Researcher: The target is the putative mRNA interferase YoeB from Pseudomonadota: MNLLWTQDAWEEYLYWQKTDKRVVKKINALIKDAARSPFKGLGKPEPLKENLSGWWSRHITGEHRLVYRVQGEDGDRVLTVAQCRYHY

The starting nanobody is: QVQLQESGGGLVQAGGSLRLSCTTSGFIFGFYILSWFRQAPGEEREFVGEIKAIDGSTRYADSVKGRFTISRDNAKNTFYLQMNSLKTEDTAVYYCARLNYYNGRNRLEDYDPWGQGTQVTVSS

Structure prediction before any mutation:
Amino acid sequence: MNLLWTQDAWEEYLYWQKTDKRVVKKINALIKDAARSPFKGLGKPEPLKENLSGWWSRHITGEHRLVYRVQGEDGDRVLTVAQCRYHY
Amino acid sequence: QVQLQESGGGLVQAGGSLRLSCTTSGFIFGFYILSWFRQAPGEEREFVGEIKAIDGSTRYADSVKGRFTISRDNAKNTFYLQMNSLKTEDTAVYYCARLNYYNGRNRLEDYDPWGQGTQVTVSS
């Protein structure tokens, strides 16, 4: 599975790399789990609604969420991270 | 790459109407709270109103309630400020901005990016 970061999500990930490596470990675990099981598992995965249909959210810590989407077919699937800091 | 751009400013008579647009690119529109601010000469930027792109809910400064309406078109990654019953006091440069995070006490530093601004002049 290919991993894609939006510009905002990548900057947020770099922020965590500089400020709190425990949060980085959590994000990494959530991404790995979402790659294996997009719709269930760690972090209370929930689908987003309305104009964000198709996007999913998992808890990182307190107010911070991992927002991601899995698209494509087996073998060519892409997991896109749209947010990993703050709450949507 | 992450950009906001205002359009639709101009000269209008008091009591008239004007609609501003803010076109966005480089980010996923639906994740953010999107806001209008304005700045009169010699003043600081002041909040006008906001829209949550996810559900369309809005909030307005008291000075514009009932006269201004914010809407969005998610398919076009665009949101709007409809200004009715304009007063000379509404003369300002109007900015659109994206709120990076919400904590209930948002300050100007919590917004990034900002548009370049569009002039609205209300003549008597």

Modeller: All the structures and binding outcomes here come from computation, and none is a measurement.

Researcher: The first trial changes the binder's isoleucine 28 to valine, in CDR1. What happens?

Modeller: The starting design has no reliable placement on the target, so Ile28 has no contacts to describe. The variant is inferior by the score. It cannot be placed either, which leaves the cause open.

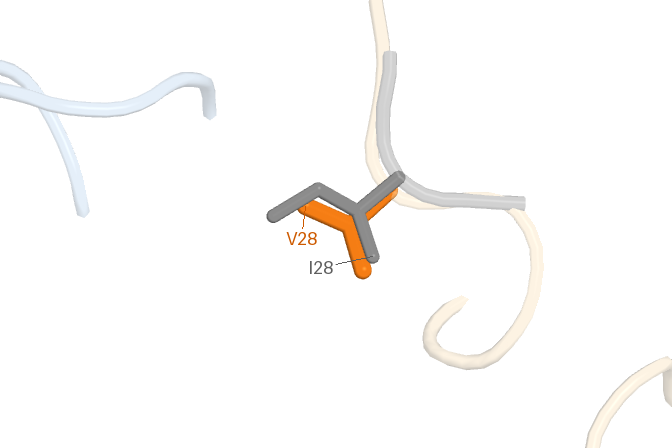
Isoleucine 28 to valine, with no target residue near enough to draw; close-ups show old side chains in gray, new ones in orange and target residues in blue. Here and below, any dashes link polar atoms that lie close in one sampled model; the text goes by what most predictions agree on, which may be fewer bonds.

Researcher: What about phenylalanine 27 to asparagine, isoleucine 54 to tyrosine and arginine 98 to phenylalanine, one in each CDR?

Modeller: Their original contacts are likewise unknown. Together the mutations are predicted to destabilize the complex. The pose stays uncertain, and no single change can be blamed.

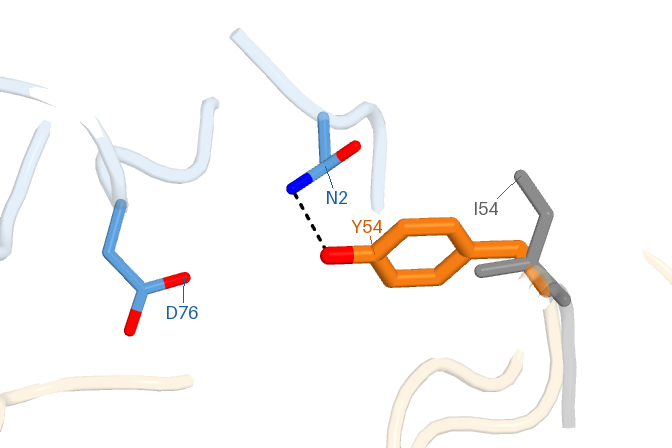
Isoleucine 54 to tyrosine, with target Asn2 and Asp76.

Researcher: And tyrosine 101 to isoleucine, in CDR3?

Modeller: Tyr101 has no established partner. By the score this variant is inferior, with no trustworthy pose to explain why. The start remains the current lead.

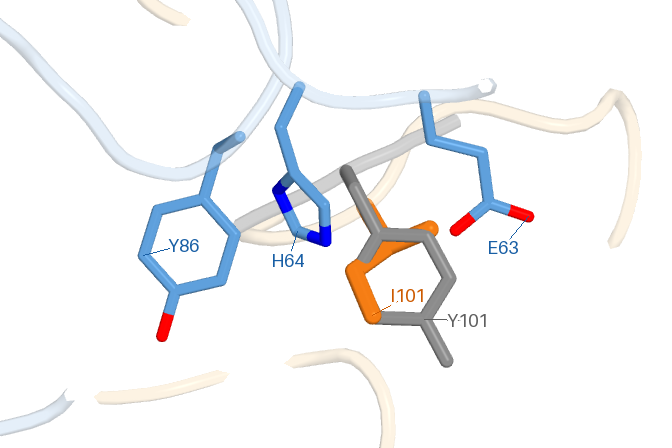
Tyrosine 101 to isoleucine, with target Glu63, His64 and Tyr86.

Researcher: Suppose isoleucine 28 to valine comes with isoleucine 54 to glycine and, in CDR3, asparagine 100 to arginine.

Modeller: Against the unplaced start, the score is about level, so none is kept. A pose does emerge, with Val28 grazing target Trp55 and Gly54 grazing target Glu50 and Asn51. Arg100 forms salt bridges with the target's helical Asp8, Glu11 and Glu12, and hydrogen-bonds to the Asp8 backbone. The charges match, but the arginine's own effect is not isolated.

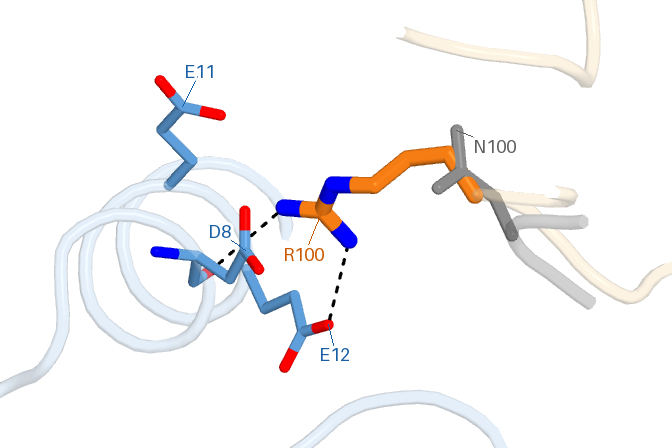
Asparagine 100 to arginine, with target Asp8, Glu11 and Glu12.

Researcher: How does asparagine 100 to tyrosine fare alone?

Modeller: Predicted stability is essentially unchanged, and the start stays. Tyr100 rests against target Asp8 and hydrogen-bonds to target Glu12, so merely reaching this acidic patch seems insufficient.

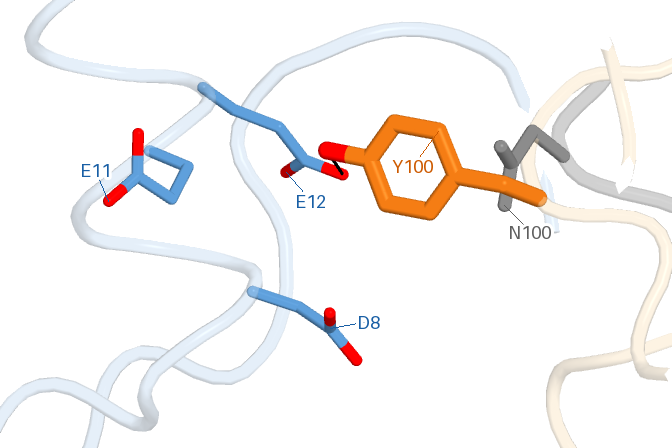
Asparagine 100 to tyrosine, with target Asp8, Glu11 and Glu12.

Researcher: Next come phenylalanine 31 to leucine, in CDR1, isoleucine 54 to serine and tyrosine 101 to leucine.

Modeller: None of the old residues has dependable contacts. The modelled interface improves, and this becomes the current lead. Leu31 nestles among target Leu52, Val67, Ala82 and Tyr88, Ser54 brushes target Tyr88, and Leu101 lies against target Tyr86. Leucine 31 plausibly suits that hydrophobic cluster, though the gain belongs to the three mutations jointly.

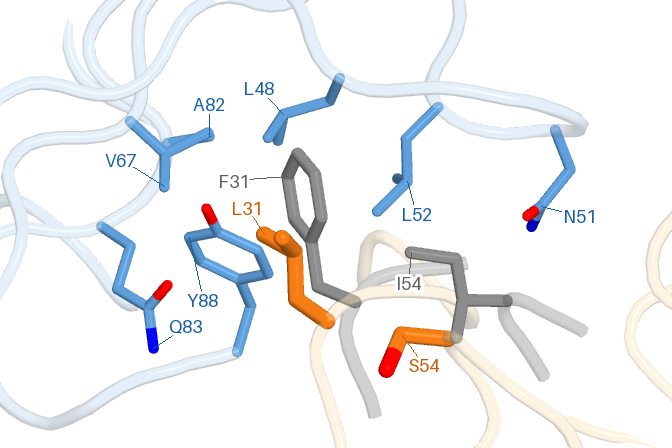
Phenylalanine 31 to leucine and isoleucine 54 to serine, with target residues including Leu52, Val67, Ala82 and Tyr88.

Researcher: On that design, what does tyrosine 102 to leucine do in CDR3?

Modeller: Tyr102 only skims target Tyr86. The score hardly moves, so tyrosine stays. Leu102 packs against target Glu11 and Glu12, and both it and Leu101 make backbone hydrogen bonds to target Arg85. The binder's framework Asn74 loses its hydrogen bond to target Asn51, so gains and losses may cancel.

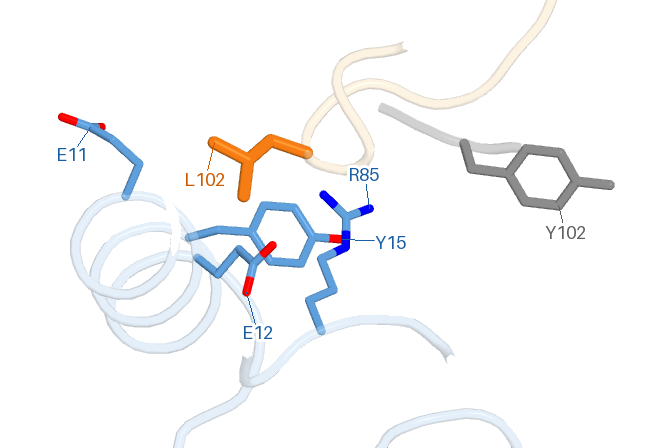
Tyrosine 102 to leucine, with target Glu11, Glu12, Tyr15 and Arg85.

Researcher: What about lysine 52 to leucine and serine 54 to tyrosine, in CDR2, plus asparagine 100 to glutamate?

Modeller: Lys52 hydrogen-bonds to the backbone of target Tyr88, which Ser54 brushes, and Asn100 just reaches target Tyr86. The modelled interface deteriorates sharply, and no reliable pose remains. Glutamate could be repelled by the acidic helix, but either CDR2 change might also be responsible.

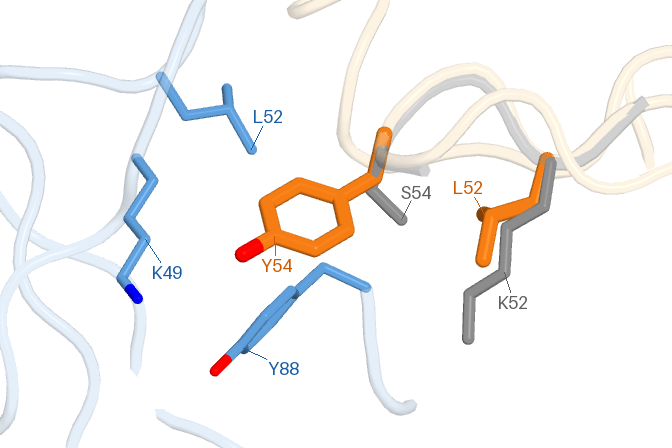
Serine 54 to tyrosine and lysine 52 to leucine, with target Lys49, Leu52 and Tyr88.

Researcher: And asparagine 100 to serine?

Modeller: Asn100 has only that faint contact with target Tyr86. Serine is superior by the score and joins the current lead. It touches Tyr86 just as lightly, while binder Lys52 loses its hydrogen bond and Leu101 its packing. These contacts do not explain the gain.

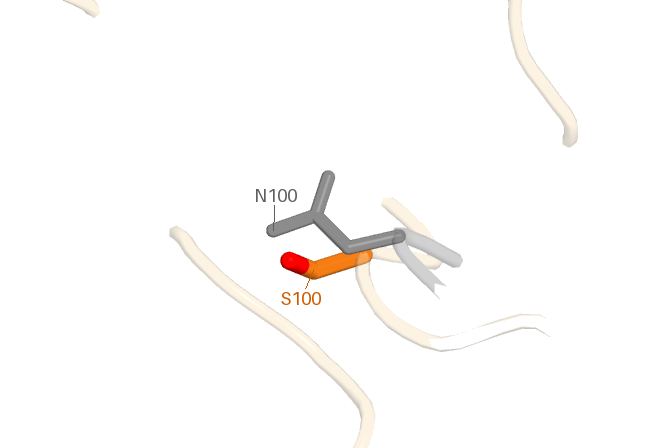
Asparagine 100 to serine, with no target residue near enough to draw.

Researcher: From there, what follows from serine 100 to arginine?

Modeller: Ser100 scarcely meets target Tyr86. The mutation is predicted to stabilize the complex and is carried forward. Arg100 packs against target Asp8 and Glu12, forms salt bridges with both and hydrogen-bonds to the Asp8 backbone. Binder Leu31 also gains packing against target Gln83. A long, positive side chain probably complements the acidic helix. Arginine brings no net gain in the earlier combination, so its benefit may depend on the surrounding sequence.

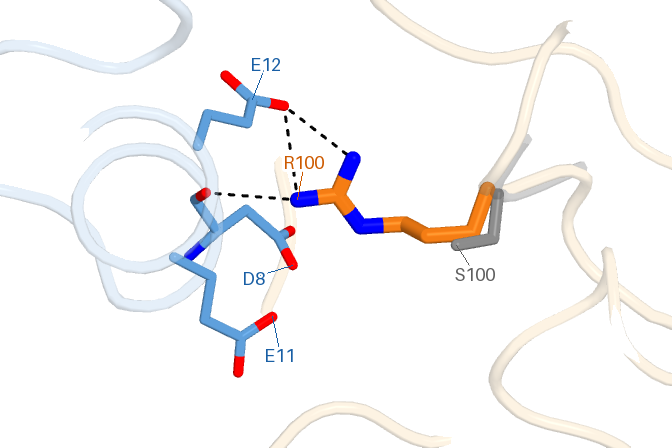
Serine 100 to arginine, with target Asp8, Glu11 and Glu12.

Researcher: Back in CDR1, how does phenylalanine 29 to threonine fare?

Modeller: Phe29 has no consistent contact with the target. The variant is far inferior by the score and cannot be placed with confidence. The ring may support the loop from within, a job the smaller threonine would do poorly.

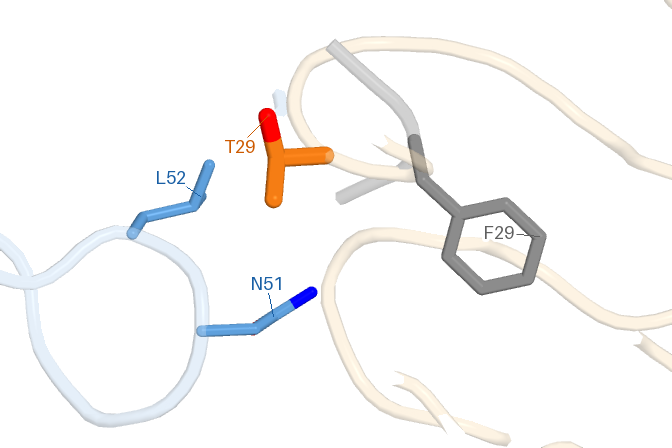
Phenylalanine 29 to threonine, with target Asn51 and Leu52.

Researcher: What about lysine 52 to phenylalanine?

Modeller: In the current lead, Lys52 only grazes target Tyr88. The change is predicted to destabilize the complex greatly, and the pose becomes uncertain. So slight a contact explains little. Both variants with a hydrophobic residue here fare badly, which may reflect a preference for a flexible, charged side chain, although the leucine comes with other mutations.

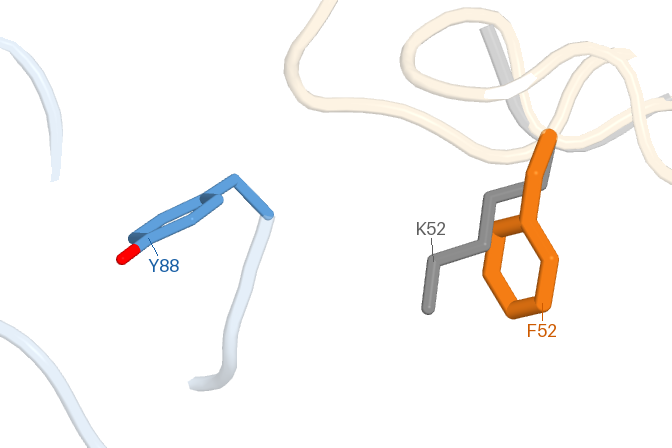
Lysine 52 to phenylalanine, with target Tyr88.

Researcher: And glycine 30 to glutamate, in CDR1?

Modeller: Gly30 lightly touches Asn51 and Leu52 in a target loop. The modelled interface deteriorates severely, leaving no dependable pose. Bulk, charge or the loss of glycine's backbone freedom could each be the cause.

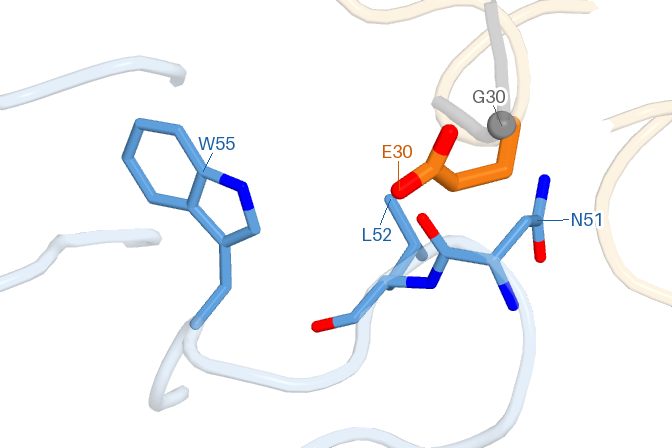
Glycine 30 to glutamate, with target Asn51, Leu52 and Trp55.

Researcher: What does arginine 100 to alanine do?

Modeller: Arg100 holds the salt bridges to target Asp8 and Glu12. By the score, alanine is far inferior. It merely brushes target Tyr86, and binder Asn74 loses its hydrogen bond to target Asn51. This supports the inference that arginine's reach and charge matter here.

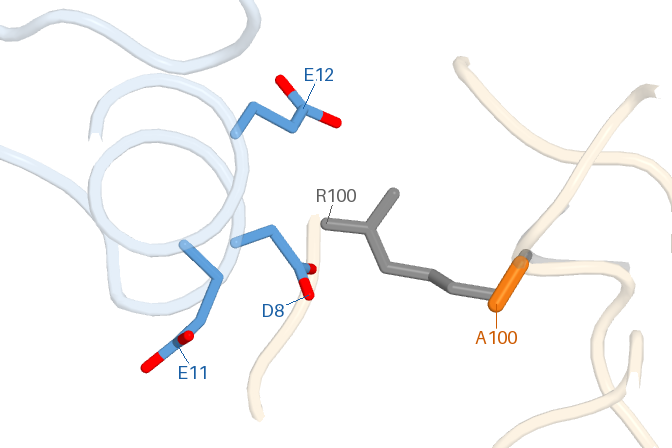
Arginine 100 to alanine, with target Asp8, Glu11 and Glu12.

Researcher: How about tyrosine 32 to aspartate, in CDR1?

Modeller: Tyr32 hydrogen-bonds to target Asp8. A large destabilization of the complex is predicted, and the binder has no settled position. Aspartate is probably too short to keep that bond, and it brings negative charge toward an acidic surface.

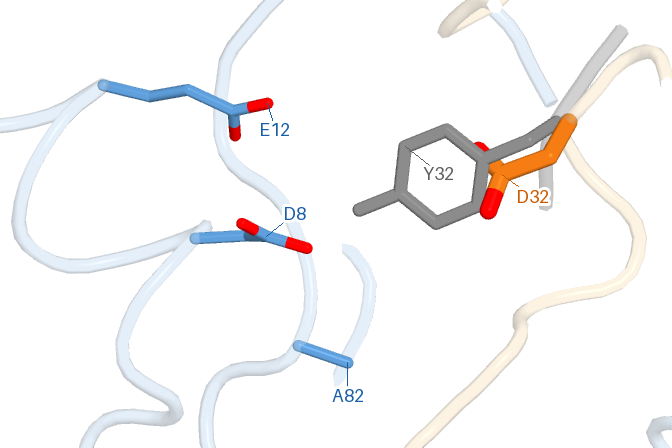
Tyrosine 32 to aspartate, with target Asp8, Glu12 and Ala82.

Researcher: What happens with glycine 30 to methionine?

Modeller: Glycine again offers only light contact with target Asn51 and Leu52. The modelled interface deteriorates markedly. Met30 packs against both, and binder Leu101 regains target Tyr86. However, binder Ile28 leaves target Ala82, and hydrogen bonds vanish from Asn74 to target Asn51 and from Arg100 to the target's Asp8 backbone. The added side chain seems to shift the binder at the expense of other contacts.

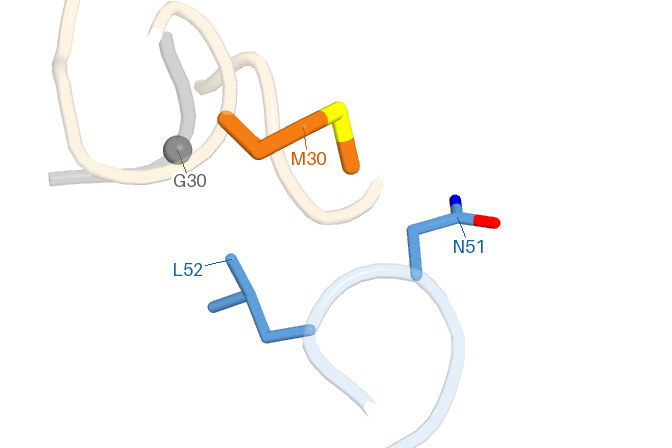
Glycine 30 to methionine, with target Asn51 and Leu52.

Researcher: And glycine 30 to valine?

Modeller: Compared with the same lightly touching glycine, valine is far inferior by the score. Val30 and Ser54 pack against target Leu52, Ser54 makes a backbone hydrogen bond to target Asn51, and binder Val2 meets target Gln7. Meanwhile Ile28 loses target Ala82, and Leu31 loses target Ala82 and Gln83. With three unlike replacements all faring badly, limited room or backbone geometry is a likelier cause than charge.

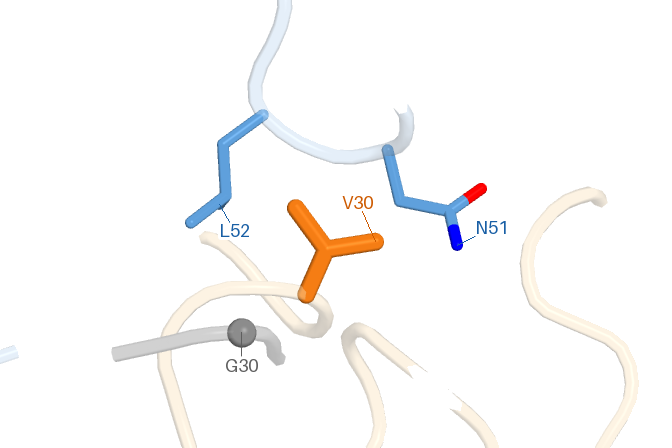
Glycine 30 to valine, with target Asn51 and Leu52.

Researcher: What about leucine 31 to isoleucine?

Modeller: Leu31 sits against target Leu52, Val67, Ala82 and Gln83. The swap is predicted to destabilize the complex strongly, and no convincing pose survives. Isoleucine is the same size but branches nearer the backbone, so shape appears to matter as well as hydrophobicity.

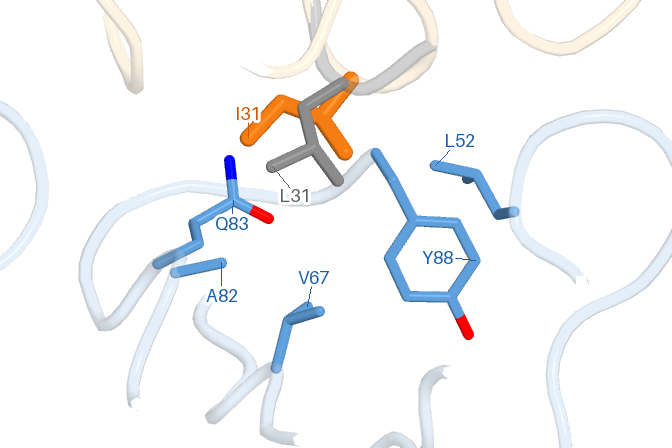
Leucine 31 to isoleucine, with target Leu52, Val67, Ala82, Gln83 and Tyr88.

Researcher: Which design is best overall?

Modeller: It is the one carrying phenylalanine 31 to leucine, isoleucine 54 to serine, tyrosine 101 to leucine and, by way of serine, asparagine 100 to arginine. It is far superior to the start by the score, and its interface is predicted with confidence.

Its sequence is: QVQLQESGGGLVQAGGSLRLSCTTSGFIFGLYILSWFRQAPGEEREFVGEIKASDGSTRYADSVKGRFTISRDNAKNTFYLQMNSLKTEDTAVYYCARLRLYNGRNRLEDYDPWGQGTQVTVSS

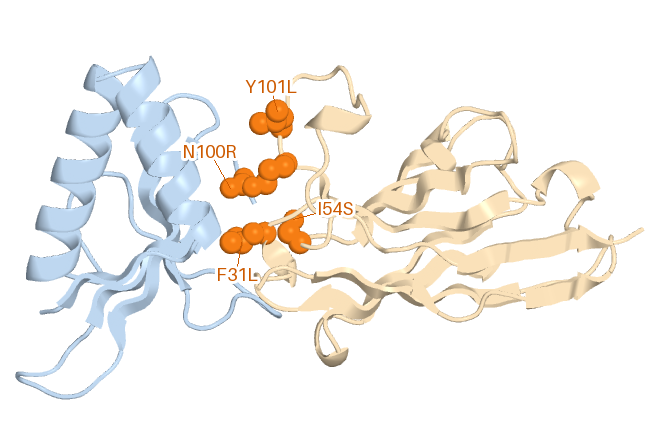
The whole final complex, with the target in pale blue, the binder in pale orange and side chains that differ from the start as orange spheres.

Researcher: So what does this target want from a binder?

Modeller: The predictions favor well-shaped hydrophobic packing alongside positive charge. In CDR1, Leu31 fits against target Leu52, Val67, Ala82 and Gln83, while Ile28 covers target Trp55 and Ala82. At the acidic helix, binder Arg100 pairs with target Asp8 and Glu12, and that aspartate also takes a salt bridge from binder Arg98 and a hydrogen bond from binder Tyr32. Binder Asn74 and Tyr102 add packing and hydrogen bonds with target Asn51 and Tyr86 respectively, although leucine at 102 is about equal in an earlier design.

They also favor keeping the binder's Phe29, Gly30 and Lys52, despite how little these touch the target. They argue against adding a side chain at 30, branching near the backbone at 31, shortening Arg100 or bringing acidic residues toward the acidic helix.